A walk-through of minibinder design against an HPt domain from Thiocapsa imhoffii

A binder for this surface must satisfy two kinds of chemistry at once. Greasy leucines and phenylalanines on the target's helices need nonpolar partners, but acidic and basic side chains surround them and penalize a mismatched charge. The target is an HPt domain-containing protein from Thiocapsa imhoffii; HPt domains relay phosphoryl groups through a histidine. The binder is a 93-residue helical minibinder. All structures and effects described here were computed from modelled interfaces, and none was measured in an experiment.

Target sequence: MTAWWTSVTATPANPAGQSAAPADDESRPLPAPDPGEVLDLAVLIRLEADLGRESVRELLTLFGSEAARRCTRLEAAIAAGDPLEAAKEAHALKGSALTFGACRLSACALSFEQAGRGGDLNFIVQSMPQLLGLLQETQRQLGAHFGA

Starting binder sequence: GNEFLDSLYKRLERMDADSPPVNVLLNVVYRVMMELPEIENSEGREEKVRDLKRRANRIMDELVAAYDLSSELKEIVELIRSFLDAVEEAVSS

Predicted complex (target, then binder):
């Protein structure tokens, strides 16, 4: 037992002011999906341009474990018969996958989110092996991109 | 665990997951949550806390430079920085 970090808290040293909501949502064409590719490398390369390759590599070292944790929570929501909790976990996985260009994983997570919001846990149960397979393949391709 | 980190992680989880800055900050907080228990049981823990702080701040500096963050996300960035400062002081006490 050590408590040197477990009770640490923080307050903002410089509280943020109120900000206007920017953002614009313009329709844009999406490239046709390539059935043989689970990563959109253009998205990943853009993120590297924005944050630097080393920072993106750092972020991705935990992507797999975080995604796996969400899959475990998704399975727990299924077992509890809680489709809204399943939708919440799927929504978060969708966003994380999309940020790193994991387009097939994100699309699968979106379908799980929609099914959960509609109360259709059977779809999620039947499709769970596909989600897990896409997660595994996504991690493999991310590894190949950074140091394979 | 750490209740402050847990609450910060949950706060980010409730935000728009389609936002790259939200997902980047989620990953930063998750990294801190996973690394601190490992540092607690290792030699050179002061240096490892400094390294964790440096790496987390580098990612957040780049995020702030590349994106126009909402005031809520700017607050969360500063909370993470202040938390890491406090952890560094605690490990040195």

In the starting model, binder helix 2 lies at the center. Its V24 and N27 sit against target L59, Y30 covers L62, E66 and R69, and R31 pairs with E58. On binder helix 1, Y9 hydrogen-bonds to target E66, R69 and R70, while E13 forms salt bridges with R70 and R73. Binder helix 3 adds R55, I59, E62 and L63 around target L51, S55 and E58. Binder N2 and helix 4 meet the target's N-terminal stretch. This is the first working design; an edited version replaces it only if its predicted binding is stronger.

Trial 1 makes four edits: L to M at position 36, P to F at position 37, Y to H at position 67 and A to L at position 90. Predicted binding is weaker, so the working design stays. The larger side chains at 36, 37 and 90 do touch target W4 or W5, yet this brings no predicted gain. In the loop after helix 3, Y67 hydrogen-bonds to target D50 and lies against D50 and L51; H67 keeps only the hydrogen bond. The smaller ring's lost contact may contribute, but the four edits are not separated.

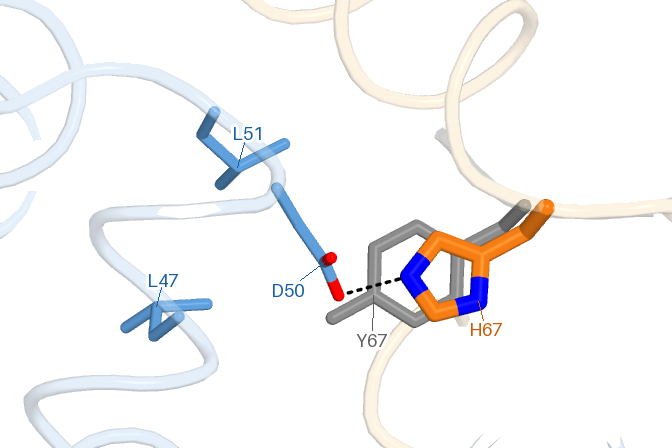
Y67H on the binder, with target residues L47, D50 and L51; the old side chain is gray, the new one orange and the target's residues blue. These views use one predicted model apiece and draw its polar contacts as dashes; a bond that most other predictions lack is treated as absent in the text.

Trial 2 combines E to I at position 13, N to E at position 23, E to A at position 62 and A to G at position 90. The set is predicted to be strongly deleterious, and it is dropped. Before the edits, E13 pairs with target R70 and R73, N23 hydrogen-bonds to T99 and the backbone of G95, and E62 hydrogen-bonds to S55. The model finds no trustworthy placement for the edited binder, so new contacts cannot be compared. One plausible factor is that isoleucine cannot pair with the arginines as glutamate does.

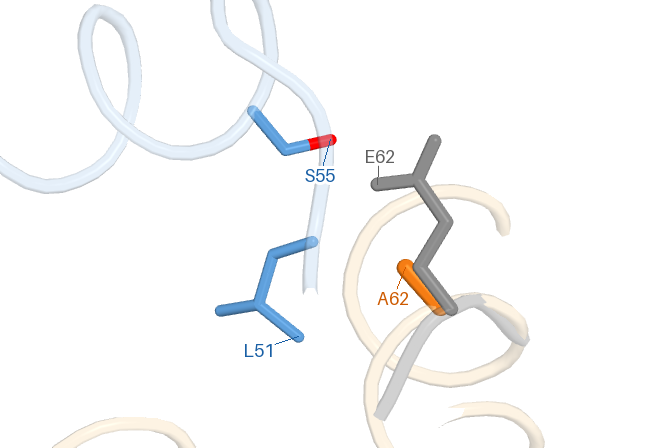
E62A laid onto the earlier design's pose, with target residues L51 and S55.

Trial 3 changes N to S at position 2, N to L at position 27, R to M at position 31 and E to R at position 62. This binder is much more likely to bind, by the model, and all four edits are carried forward. On helix 2, N27 touches only target L59, whereas L27 reaches L59, L62, F63, E66 and F100. M31 keeps its contact with E58 and L62 but gives up R31's salt bridge and hydrogen bonds. S2 loses N2's contacts with the N-terminal stretch, and R62 loses the hydrogen bond to S55. The broader nonpolar contact at 27 is a likely contributor, though no edit is isolated.

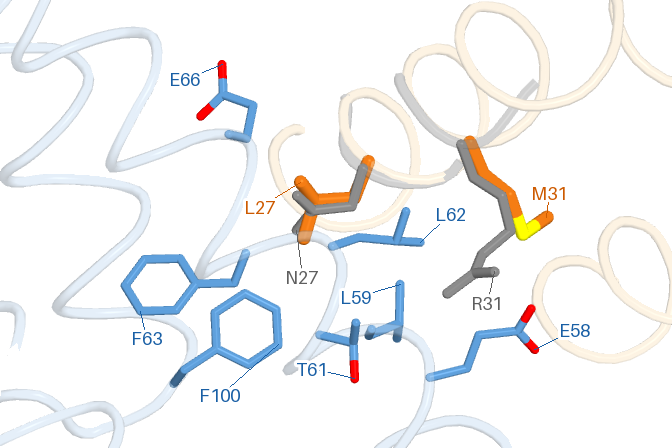
N27L and R31M, with target residues E58, L59, T61, L62, F63, E66 and F100.

Trial 4 replaces V with Q at position 24 and L with S at position 26, both on helix 2. The pair is expected to hurt, and the working design is kept. V24 packs against target L51 and L59; Q24 retains only L59. L26 rests on E66, which S26 hardly reaches. A polar glutamine is probably a poorer neighbor for the leucines than valine.

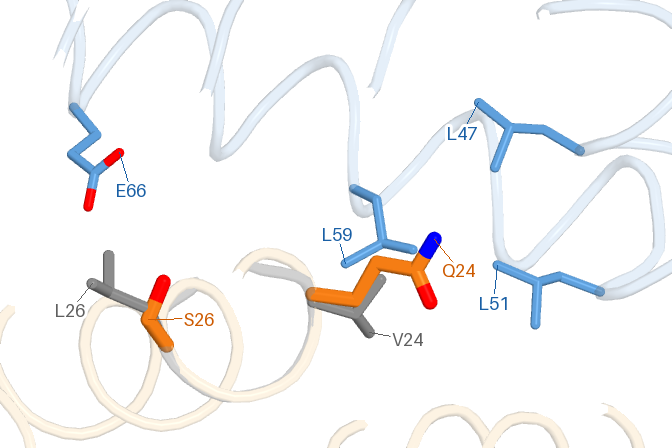
V24Q and L26S, with the old binder laid onto the new pose and target residues L47, L51, L59 and E66.

Trial 5 tests E to H at position 13 and R to Y at position 55. Predicted binding is far weaker, and neither edit is kept. E13 has salt bridges with target R70 and R73; H13 turns up beside H91 and A92 instead. On helix 3, R55 has a salt bridge with E58, while Y55 only touches it. The whole pose also shifts. Losing both opposite-charge pairings is a reasonable explanation, with the shares of the two edits unknown.

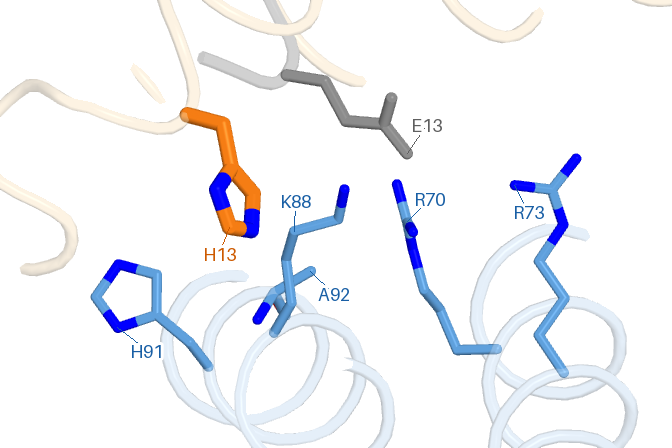
E13H, with target residues R70, R73, K88, H91 and A92.

Trial 6 pairs P to I at position 20 with Y to H at position 67. The result is predicted to be neutral, so the working design does not change. At the start of helix 2, I20 gains contact with target T99, which P20 hardly meets. H67 keeps the hydrogen bond to D50 but loses the tyrosine's packing there. The small gain and small loss may offset each other.

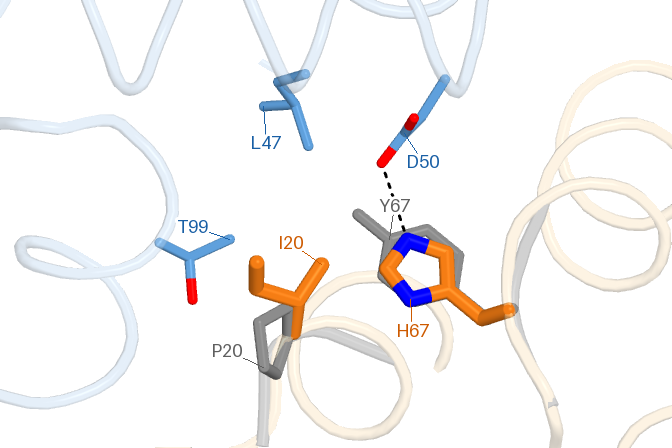
Y67H and P20I, with the old binder laid onto the new pose and target residues L47, D50 and T99.

Trial 7 brings together A to N at position 17, D to S at position 18, R to L at position 58 and L to E at position 63. The model rates this binder much less likely to bind, and the edits are discarded. In the loop before helix 2, N17 actually gains hydrogen bonds to target H91, including its backbone. S18 loses D18's slight contact with K94 and G95, L58 loses a salt bridge with E58, and E63 hardly meets L51, where L63 had packed. Putting a charged acid beside a leucine is a plausible cost, but the four effects are mixed.

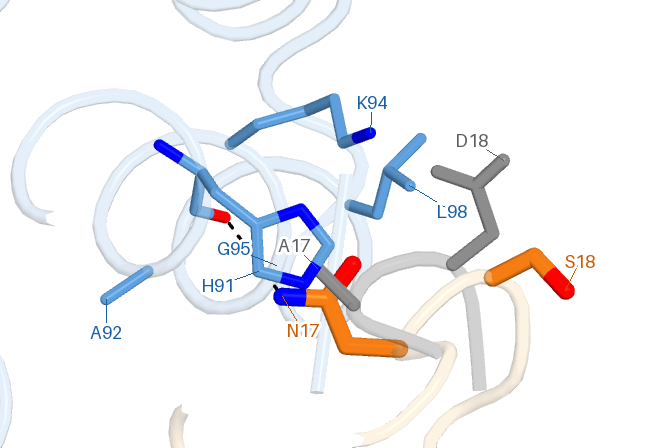
A17N and D18S, with the old binder laid onto the new pose and target residues H91, A92, K94, G95 and L98.

Trial 8 swaps Y for K at position 9 and Y for T at position 67. The swaps are expected to hurt, and both tyrosines remain. Y9 hydrogen-bonds to target E66, R69 and R70, but K9 has no lasting contact. T67 likewise loses the link to D50. The pose moves as well. A positive lysine is probably unwelcome near two arginines, though the trial cannot split the blame between the positions.

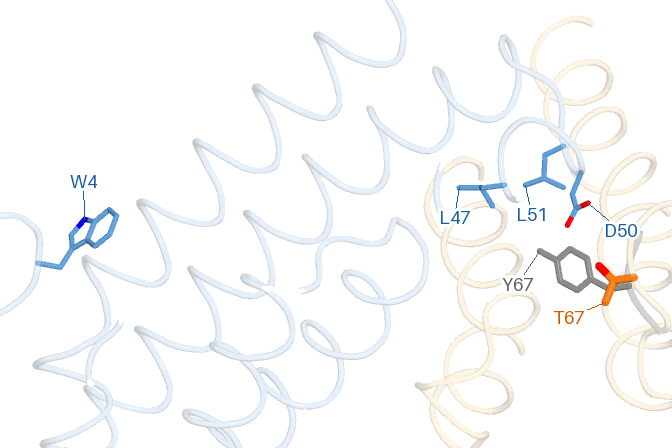
Y67T, with target residues W4, L47, D50 and L51.

Trial 9 applies L to I at position 26 and R to L at position 58. Predicted binding is essentially unchanged, and the working design stands. I26 barely meets target E66, where L26 had packed, and L58 gives up the salt bridge with E58. R55 still pairs with E58, which may be why the loss at 58 costs so little.

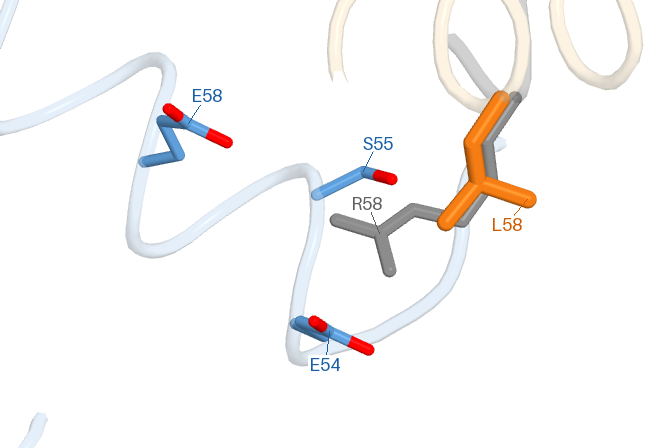
R58L, with target residues E54, S55 and E58.

Trial 10 introduces A to T at position 17, Y to K at position 30, R to Q at position 55 and R to N at position 62. The combination is predicted to be highly deleterious and goes no further. Y30 covers target L62, S65 and E66 and hydrogen-bonds to S65. K30 gains a salt bridge with E66 but leaves L62 and S65 and sits near the like charge of R69. Q55 keeps a hydrogen bond to E58 without the salt bridge, and N62 gains one to the backbone of L51. Lost nonpolar cover at 30 and lost charge pairing at 55 could both matter.

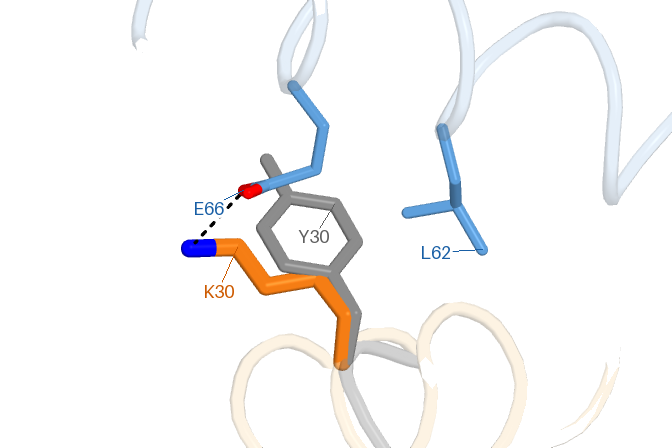
Y30K, with the old binder laid onto the new pose and target residues L62 and E66.

Trial 11 tries Y to M at position 30 with R to L at position 58. By the model, this binder is about as likely to bind as before, and the edits are not adopted. M30 loses the hydrogen bond to target S65 but still covers L62 and E66. Methionine, being nonpolar, may replace enough of the tyrosine's contact. L58 again gives up its salt bridge with E58.

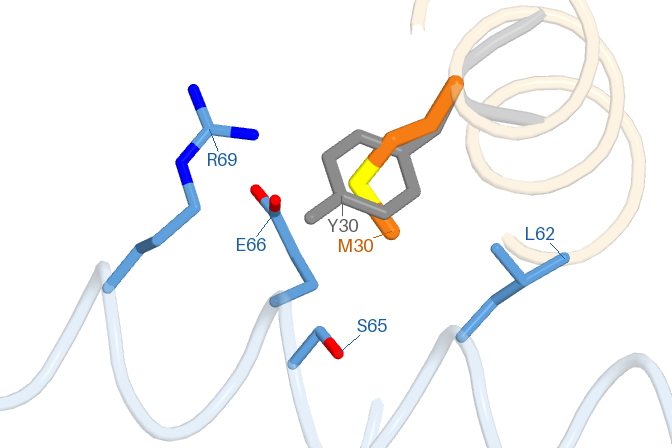
Y30M, with the old binder laid onto the new pose and target residues L62, S65, E66 and R69.

Trial 12 takes P to V at position 20, L to N at position 27, M to Q at position 33 and R to E at position 62. Together they are predicted to be neutral, and the working design is retained. N27 loses target F63 and E66 but hydrogen-bonds to the backbone of L59. V20 gains contact with T99, and E62 hydrogen-bonds to S55. These gains may hide a cost at 27, so the trial leaves the value of L27 uncertain.

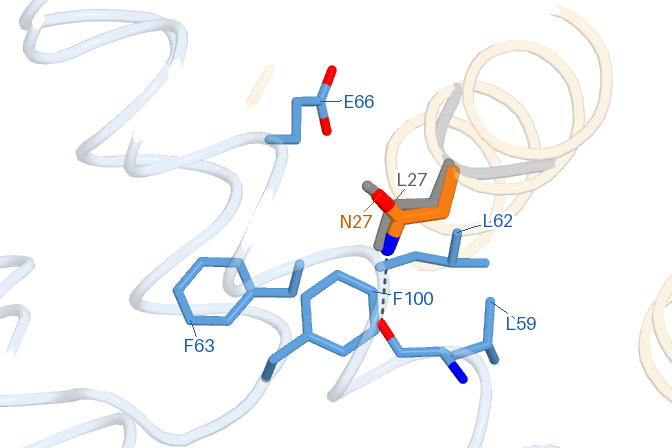
L27N, with the old binder laid onto the new pose and target residues L59, L62, F63, E66 and F100.

Trial 13 edits E to N at position 13 and R to D at position 62. Predicted binding is stronger, and both edits enter the working design. N13 exchanges the salt bridges with target R70 and R73 for a hydrogen bond to R70, and it no longer sits near the like charge of E89. D62 still packs on L51 and adds a hydrogen bond to S55. Y9 also gains a hydrogen bond to R73. Better polar matching is a fair inference, but the credit cannot be divided.

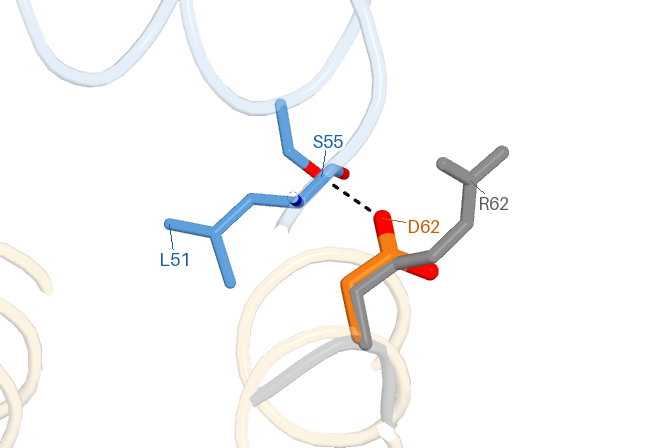
R62D, with the old binder laid onto the new pose and target residues L51 and S55.

Trial 14 puts M in place of I at position 39 and K in place of Y at position 67. The change is predicted to be neutral, so it is not carried on. M39 only grazes target W4. K67 trades the tyrosine's contact with L51 for a salt bridge with D50, a sensible pairing of opposite charges that may simply balance the loss.

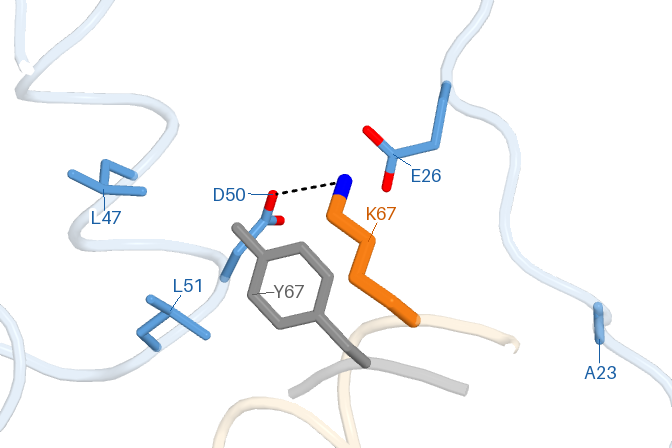
Y67K, with target residues A23, E26, L47, D50 and L51.

Trial 15 gathers S to Q at position 2, S to R at position 19, N to S at position 23 and R to E at position 45. No clear change in binding is predicted, and the working design remains. S23 keeps the hydrogen bond to target T99 and exchanges contact with S96 for contact with F100. Positions 2 and 45 have no lasting contact before or after, and R19 adds little. The preserved hydrogen bond fits the flat result, even though the pose shifts.

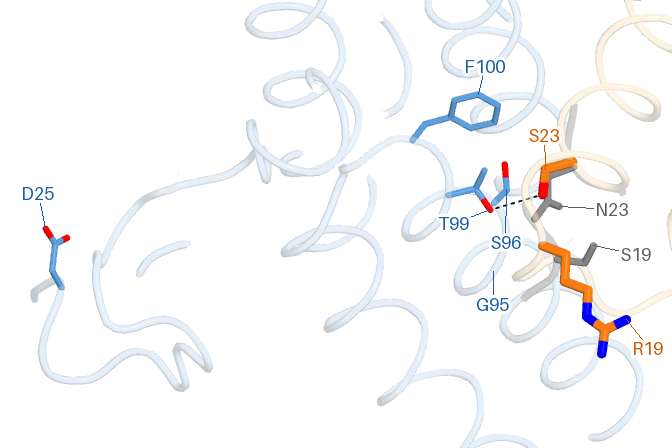
N23S and S19R, with target residues D25, G95, S96, T99 and F100.

Trial 16 sets S to N at position 2 and D to Q at position 18. The model expects neither help nor harm, and the edits are left out. N2 restores hydrogen bonds to the backbone of target W5, T6 and V8, while Q18 makes only slight contacts, much as D18 does. The contacts do not explain why the added bonds bring no predicted benefit.

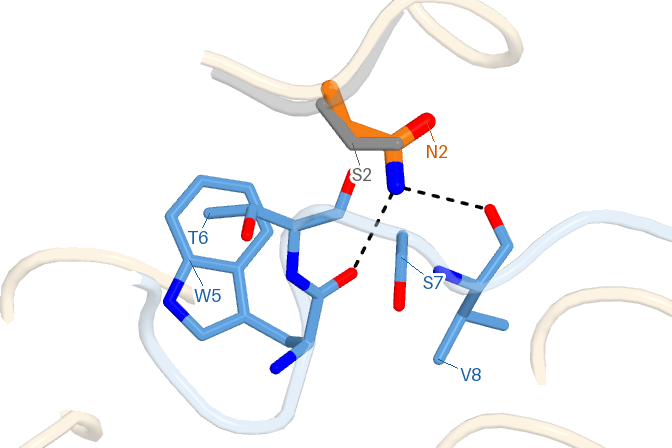
S2N, with target residues W5, T6, S7 and V8.

The best design overall is therefore the one from trial 13. It differs from the start by N2S, E13N, N27L, R31M and E62D, and its predicted binding is far stronger.

Final binder sequence: GSEFLDSLYKRLNRMDADSPPVNVLLLVVYMVMMELPEIENSEGREEKVRDLKRRANRIMDDLVAAYDLSSELKEIVELIRSFLDAVEEAVSS

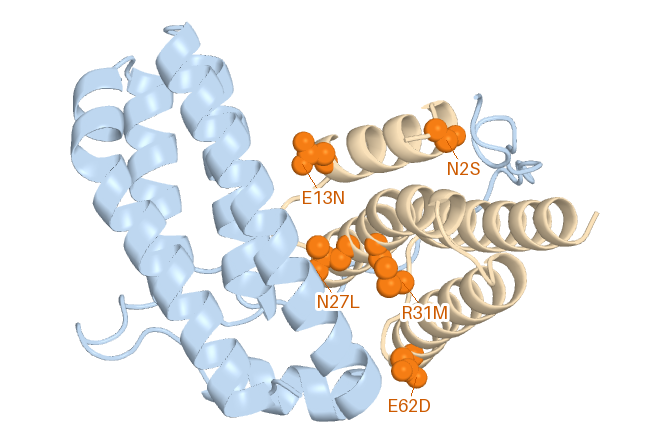
The whole final complex, with the target pale blue, the binder pale orange and the side chains that differ from the start shown as orange spheres.

What this target wants, as far as the predictions go, is a nonpolar center with matched polar groups around it. Helix 2 carries that center. The predictions favor a nonpolar side chain at 24 and a broad one at 30, where tyrosine or methionine serves but lysine appears in a poor combination. Leucine at 27 and methionine at 31 arrive with the largest gain, although asparagine at 27 is tolerated in one mixed set. On helix 3, leucine at 63 suits target L51, and arginine at 55 suits E58; both sets that replace R55 fare far worse. A short acid at 62 can pack on L51 and reach S55. On helix 1, tyrosine at 9 and a side chain at 13 that can pair with R70 look favorable. At 23, a small polar residue that bonds to T99 is enough. Positions 2, 20 and 58 seem forgiving, and 67 accepts histidine or lysine in neutral sets. The main things to avoid are lysine near the target's arginines, an acid against L51 at position 63, and loss of the charge pairing with E58 at position 55. Most of these edits were tested in company, so each lesson is a lead to test singly.